# Shaping a minibinder against a thioesterase-like protein

The target is a fluoroacetyl-CoA-specific thioesterase-like domain-containing protein from Gammaproteobacteria, possibly just one domain of it: MPTEKKLEKGVTYERNFEVLANKTANYFSESDFEKYAEVLATPFLIADMEKVCAELMKPLLIDDEVSVGAHIDVRHIAPTGVNARYTVKATFEKKRWGLYTFSVEAKDSVGVIGSGLIVRAIGSNYKILQRASLAV

The starting design is a 66-residue minibinder: REVLERKRIKIEEVGSLLVLLGVTGFPEADPPPDDEEVDVEIYRDGSERFVSITHGDKTVTLKINQ

Co-folded model of the target and the binder:
Amino acid sequence: MPTEKKLEKGVTYERNFEVLANKTANYFSESDFEKYAEVLATPFLIADMEKVCAELMKPLLIDDEVSVGAHIDVRHIAPTGVNARYTVKATFEKKRWGLYTFSVEAKDSVGVIGSGLIVRAIGSNYKILQRASLAV
Amino acid sequence: REVLERKRIKIEEVGSLLVLLGVTGFPEADPPPDDEEVDVEIYRDGSERFVSITHGDKTVTLKINQ
């Protein structure tokens, strides 16, 4: 039997994060008149969710392969203040057509702050960069 | 319609190809086993591009953005 690295349905990975001062919507502000609440901004929560999924996929990667995002369907349902901590947990659900589907959930000390599905694929770094180079 | 490319790849390689092509959605049908191969045809029909994935007598066609 060949030794292949595979993700088993239900395998999880969980990681702790802190809401850094530069991870609020104010990161995107273009002036002092554009002010937002000092809470974790949704794009950064999504980035952390992608990171946790990518960690689960890391053992699957060979040669120059990388994992890449394909689809994100996530809800951010509660605010978490700067300096607070939260956890992000990814659970592998299925692989179809070379597409890996994960359920994700994030929690702070109060409760669930976000959840959803993330789909990722494995591709050649070279081929990805080759495609990216076509953009002019 | 104009065929731009034909190739034969494994099922497990389809996802990354679709991501690189920039399709509008992913196949809804259940795939064959991962180690089986499919025929892929990329073609233009008018101003739009498509990718067709064929295994046996079944074909899934997806639109490519752009």

The site includes the target's Trp97 and Gly98 loop, flanked by Lys95, Arg96 and Leu99. Nearby are strand residues such as Ala70 and Ile122, and a helix bearing Lys127, Ile128 and Arg131. The binder meets it with its first helix and a long, proline-rich loop. Residues numbered up to 66 below are the binder's, and higher numbers are the target's.

All structures and binding effects here come from computation, not measurement. Each candidate is compared with its parent, the best design so far.

## The first helix and the long loop

What does Ile11Ala do to a helix residue that rests against the target's Trp97? Predicted binding is stronger, and this becomes the parent. Alanine still reaches Trp97, while Ile53 now meets the same ring and Phe26 meets His71. The smaller side chain may let the binder settle closer around the tryptophan.

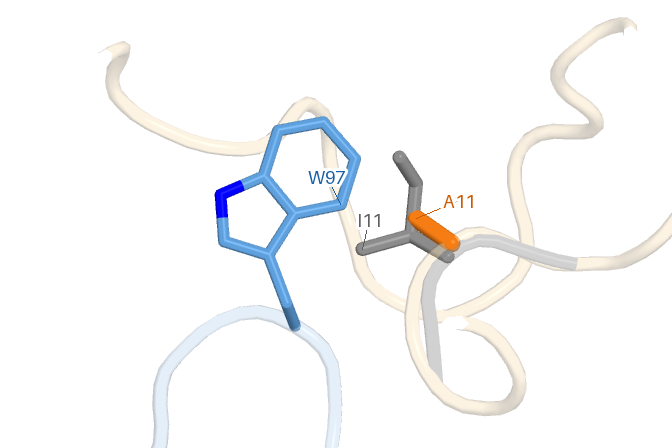
Ile11Ala beside Trp97, with the old side chain in gray, the new one in orange and the target in blue. Only one of the repeated predictions is pictured each time, with dashes for its possible hydrogen bonds; only those that persist from model to model count as bonds in the text.

How does Ala11Lys fare at that same contact with Trp97? The predicted effect is strongly negative, and the binder can no longer be placed with confidence. A long, charged side chain is probably hard to accommodate here, so alanine stays.

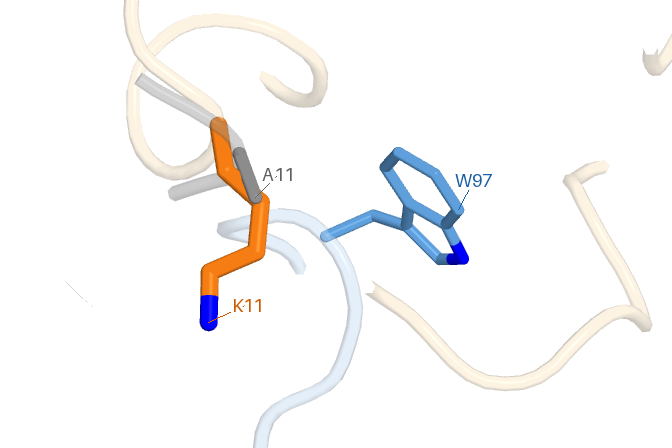
Ala11Lys with the target's Trp97.

What about Phe26Ser, which removes a loop aromatic lying against His71, Leu99 and Val119? The predicted effect is positive, and serine is carried forward. It only grazes Leu99, so the contacts do not explain the gain. Perhaps the bulky ring was constraining the loop.

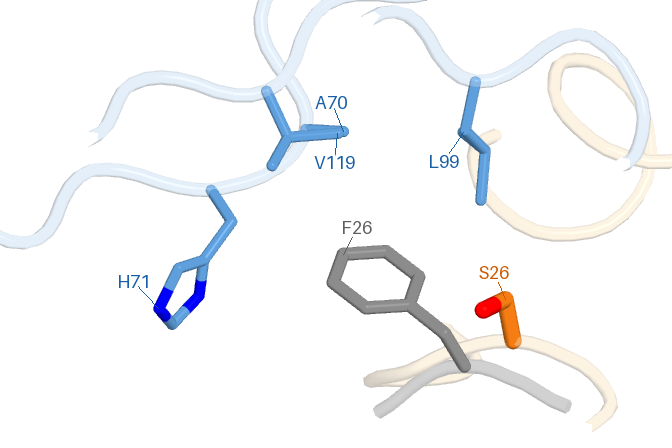
Phe26Ser with the target's Ala70, His71, Leu99 and Val119.

Val14 leans on Trp97, and Asp30 forms a salt bridge with Arg96, so what follows from Val14Tyr + Asp30Glu? Predicted binding is weaker, and neither is kept. Both interactions survive, Val19 gains Val68 and Leu20 gains Arg131, but Ser16 loses its hydrogen bond to the Ile122 backbone. The helix may have shifted, though either larger side chain could be responsible.

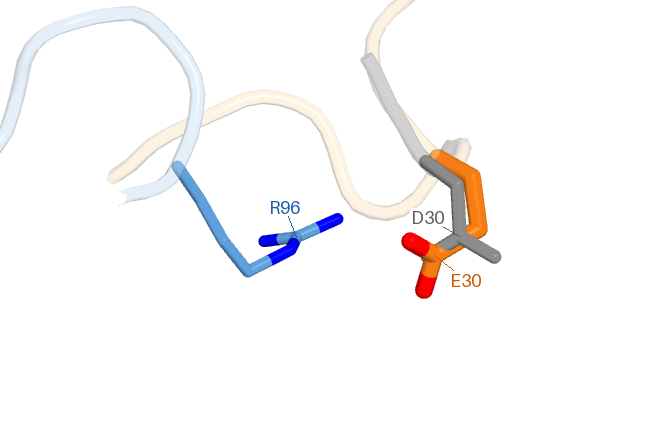
Asp30Glu with the target's Arg96.

## Away from the contact surface

Can Val60Pro matter, in a loop position with no lasting target contact? It can: predicted binding is stronger, and the candidate becomes the parent. Proline makes no steady contact either. Because it restricts the backbone, it may stabilize a turn in the binder's own fold.

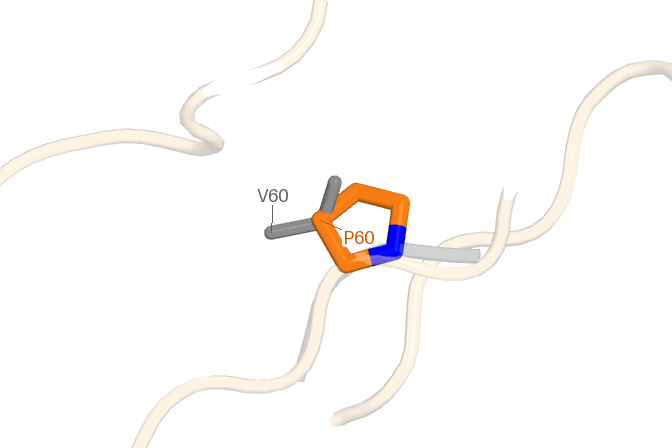
Val60Pro, with no target residue near enough to draw.

## The charged edge and the helix face

What happens when Asp34Glu lengthens the acid paired with Lys95? The predicted effect is negative, so aspartate remains. Glutamate keeps the salt bridge and adds packing against the lysine, which leaves the decline unexplained by contacts. Its extra flexibility may carry a cost.

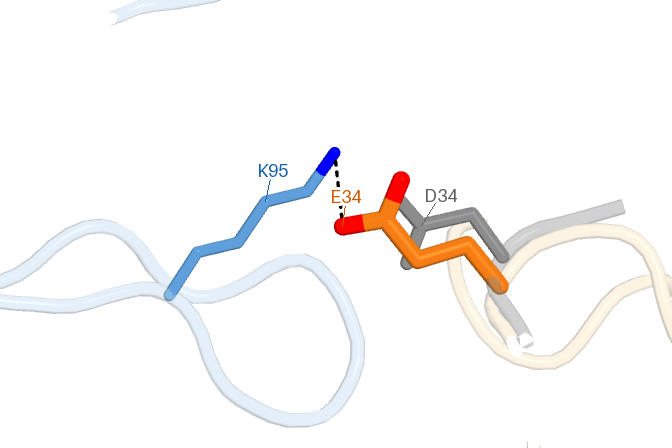
Asp34Glu with the target's Lys95.

How does Leu20Asn change things where the binder's helix sits against Ile128? Binding is predicted to be weaker, and the parent stands. Asparagine only brushes Ile128 and Arg131, and the Ser16 hydrogen bond disappears. A short polar amide is probably a poor partner for this hydrophobic spot.

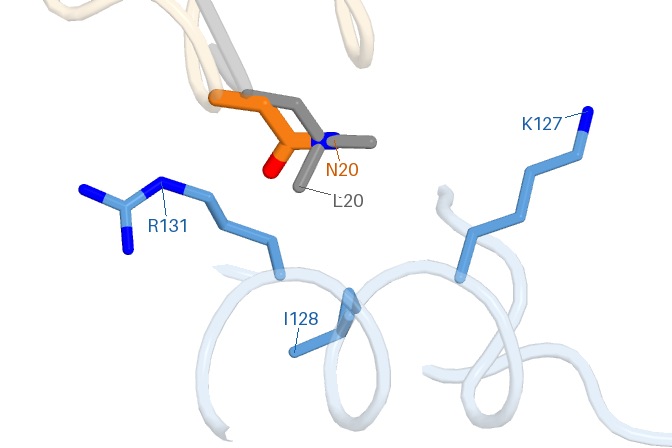
Leu20Asn with the target's Lys127, Ile128 and Arg131.

What comes of Ser16Gly + Ala29Asp, given that Ser16 hydrogen-bonds to Ile122 and the Ala29 backbone to Arg96 and Trp97? The predicted effect is positive, and both enter the parent. Gly16 lightly touches Ala121 and Ile122, Asp29 preserves the backbone bonds, Leu20 gains Lys127, and His55 reaches Trp97.

Glycine may allow a closer approach, or aspartate may suit the positively charged surroundings, but their contributions cannot be separated. The serine's hydrogen bond is evidently dispensable in this combination.

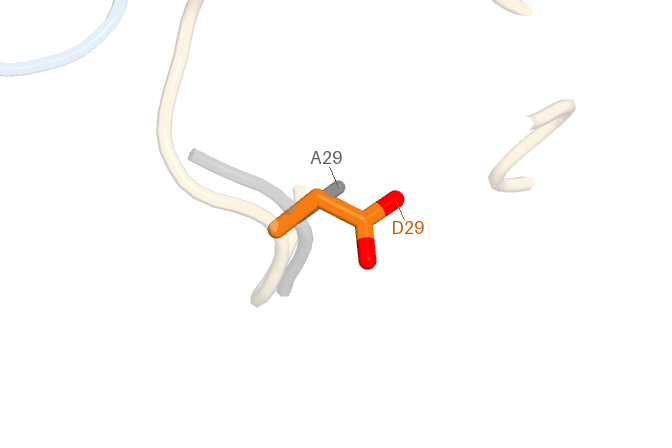
Ala29Asp, with no target residue close enough to show.

Where does Asp30Ser + Asp34Gly lead, replacing the acids that pair with Arg96 and Lys95? Predicted binding is much weaker, and the pair is dropped. Ser30 only skims Arg96 and Trp97, and Gly34 has no steady contact. Losing the salt bridges is the likely cause, although their individual worth is unknown.

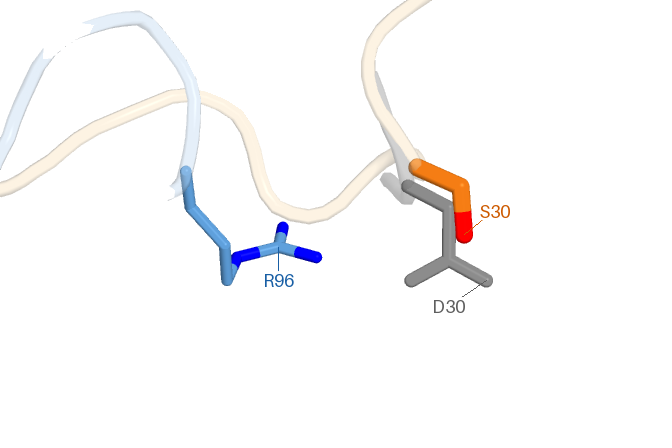
Asp30Ser with the target's Arg96.

Does Val38Ile make a difference at a strand position that just brushes Trp97? Predicted binding is essentially unchanged, and valine stays. Isoleucine makes no lasting target contact, suggesting that this position is peripheral.

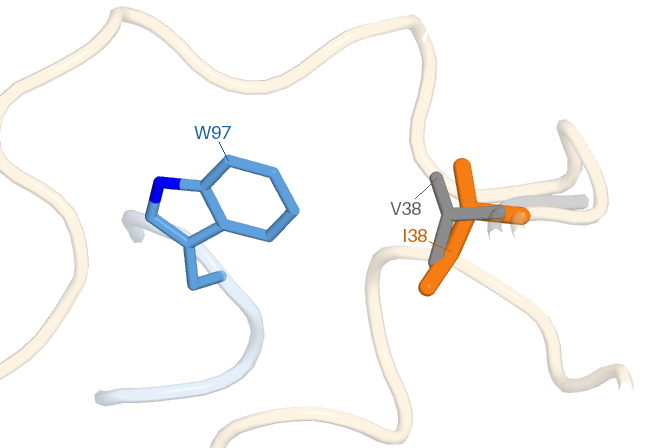
Val38Ile with the target's Trp97.

Ala11 sits against Trp97, and Leu20 against Lys127, Ile128 and Arg131, so how does Ala11Gln + Leu20Ala compare? The predicted effect is negative, and the parent is retained. Gln11 still meets Trp97, and Ser26 now does too, but Ala20 keeps only a faint touch on Arg131. Lost leucine packing would fit the asparagine result, though the longer residue at position 11 may also contribute.

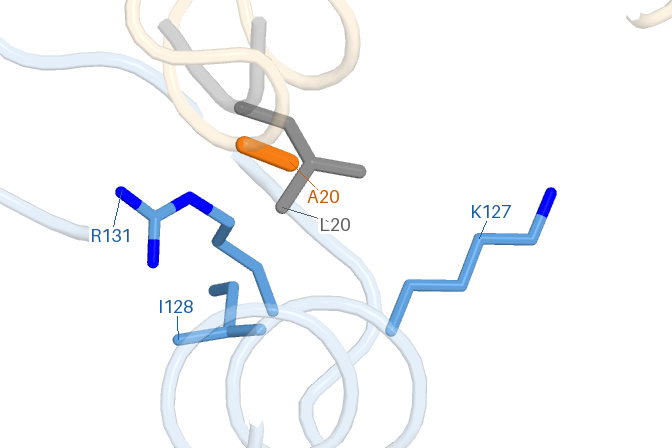
Leu20Ala with the target's Lys127, Ile128 and Arg131.

## The loop prolines

What does Pro27Tyr do to a residue that lies against Trp97 and hydrogen-bonds to Arg96 through its backbone? Predicted binding is far weaker, so proline stays. Tyrosine retains both interactions, and the contacts alone give no explanation. Proline's rigidity may be what holds the loop in shape.

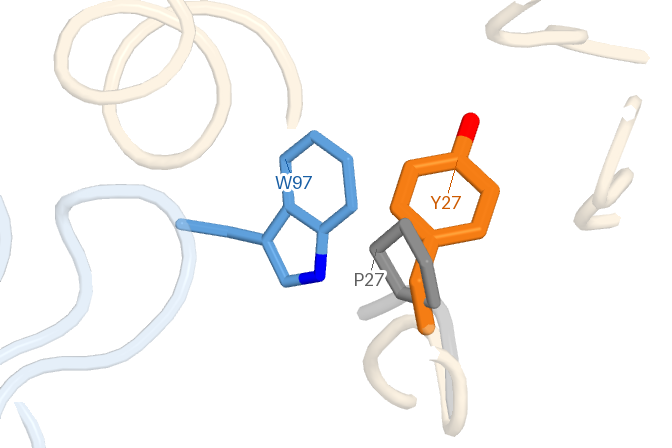
Pro27Tyr with the target's Trp97.

And Pro27Asn, which puts a small polar residue at those same Trp97 and Arg96 contacts? The predicted effect is again strongly negative, and it is discarded. Asparagine touches Trp97 but loses the backbone bond to Arg96. Such different replacements faring alike suggests a need for the proline ring itself.

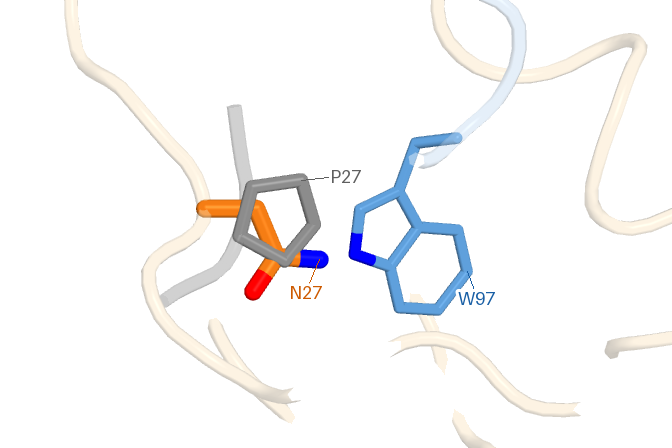
Pro27Asn with the target's Trp97.

How does the loop respond to Pro31Glu, where proline nestles against Arg96 and Trp97? Binding is predicted to be much weaker, and the parent is kept. Glutamate maintains the packing and adds a hydrogen bond to the Trp97 backbone, while Ser26 gains contact with that residue. However, Asp30 loses its salt bridge to Arg96, suggesting that Pro31 helps aim the neighboring acid.

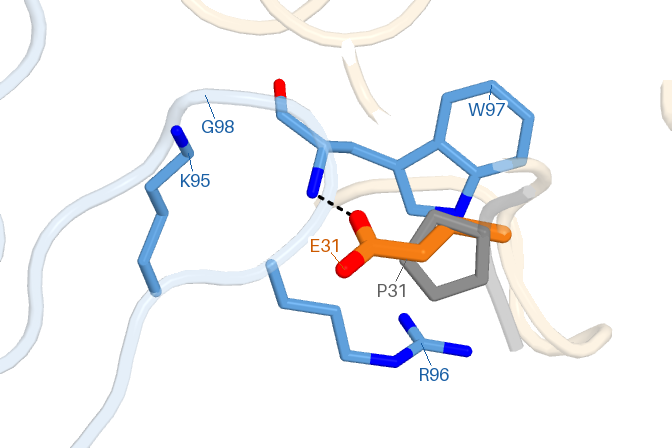
Pro31Glu with the target's Lys95, Arg96, Trp97 and Gly98.

## Along the middle of the helix

What is the result of Glu12Ala + Val19Thr, which alters a salt bridge to Lys95 and a nonpolar contact with Ala70? The predicted effect is negative, and neither is adopted. Ala12 merely grazes Trp97 and Gly98, while Thr19 still rests on Ala70. The missing charge pair is a plausible cause, but threonine's polarity could also matter.

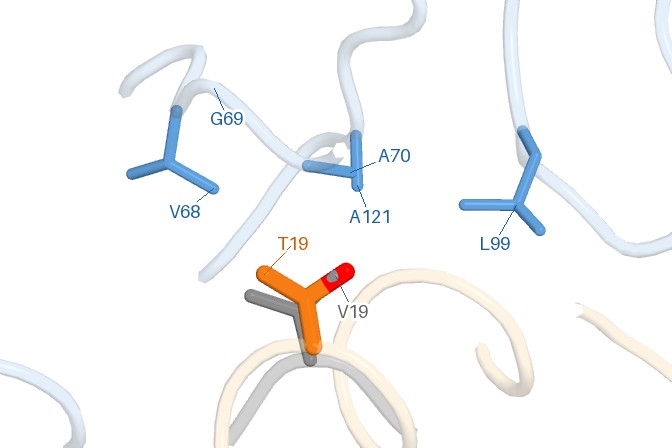
Val19Thr with the target's Val68, Gly69, Ala70, Leu99 and Ala121.

What happens with Gly15Val, where the binder's backbone hydrogen-bonds directly to the backbone of Trp97? Predicted binding is far weaker, so glycine remains. No reliable bound arrangement emerges for this candidate. The backbones probably approach too closely to leave room for a branched side chain.

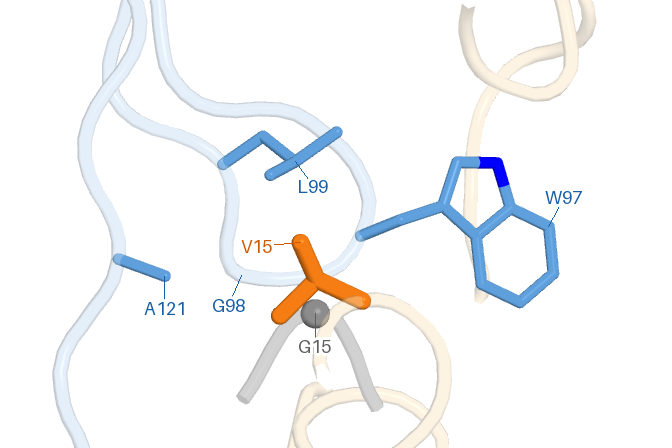
Gly15Val with the target's Trp97, Gly98, Leu99 and Ala121.

## The walls around Trp97

How does Ile53Trp affect a strand residue that packs against Trp97? The predicted effect is strongly negative, and isoleucine is retained. The new ring still contacts Trp97, but Pro27 loses its backbone bond to Arg96. The added bulk may push the long loop out of position.

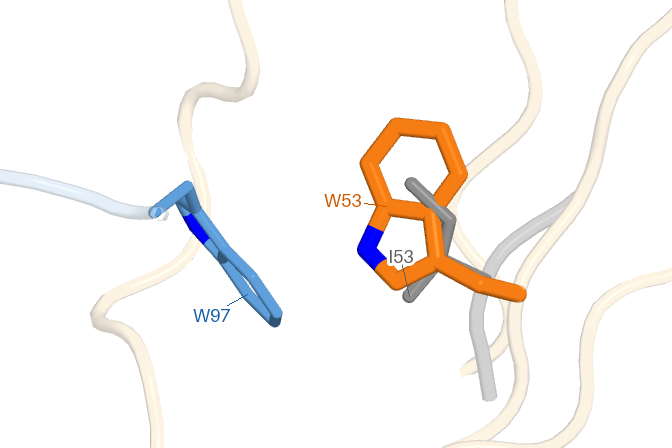
Ile53Trp with the target's Trp97.

What about His55Phe, which exchanges the aromatic ring of a loop residue touching Trp97? The predicted effect is about neutral, and the parent keeps histidine. Phenylalanine makes the same contact, so either ring seems able to serve.

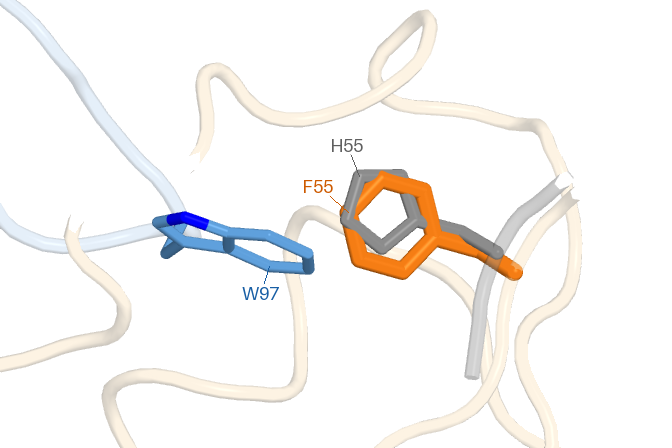
His55Phe with the target's Trp97.

## What this target wants

The best design overall carries Ile11Ala + Ser16Gly + Phe26Ser + Ala29Asp + Val60Pro. Its predicted binding is much stronger than that of the starting design, and its interface is modelled with confidence.

Its sequence is: REVLERKRIKAEEVGGLLVLLGVTGSPEDDPPPDDEEVDVEIYRDGSERFVSITHGDKTPTLKINQ

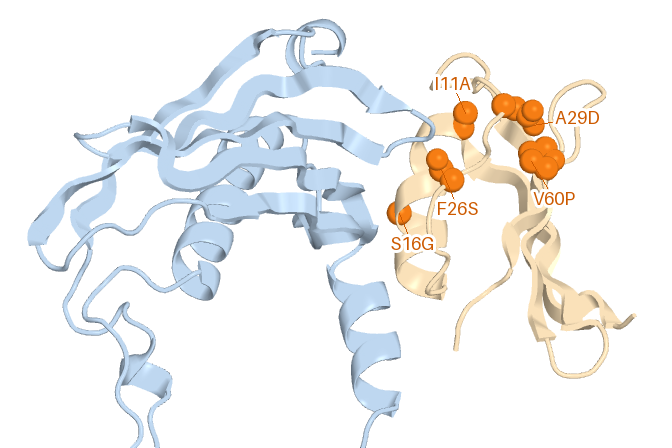
The final complex, with the target in pale blue, the binder in pale orange and the side chains that differ from the start as orange spheres.

The predictions favor a close-fitting pocket for the target's Trp97, built from the binder's Ala11, Val14, Pro27, Pro31, Pro32, Ile53 and His55. They favor a small residue at 11, glycine at 15 for the backbone hydrogen bond, moderate hydrophobic bulk at 53, and either histidine or phenylalanine at 55. Prolines at 27 and 31 appear to shape the loop so that residues 27 to 29 can offer their backbone to the target.

Around that pocket, the predictions favor acids facing the target's positive charges: Glu12 and Asp34 for Lys95, and Asp30 for Arg96. Leucine at 20 suits the target helix around Ile128, and Val19 covers Ala70. Serine at 26, proline at 60 and the Gly16 and Asp29 pair are also preferred.

The changes to avoid, by these predictions, are lysine at 11, added bulk at 15 or 53, replacing Pro27 or Pro31, a short polar residue at 20, lengthening Asp34, and removing the acids at 30 and 34 together. An extra contact is not enough to make a design better here, where the computed results seem to depend more on close fit and loop shape.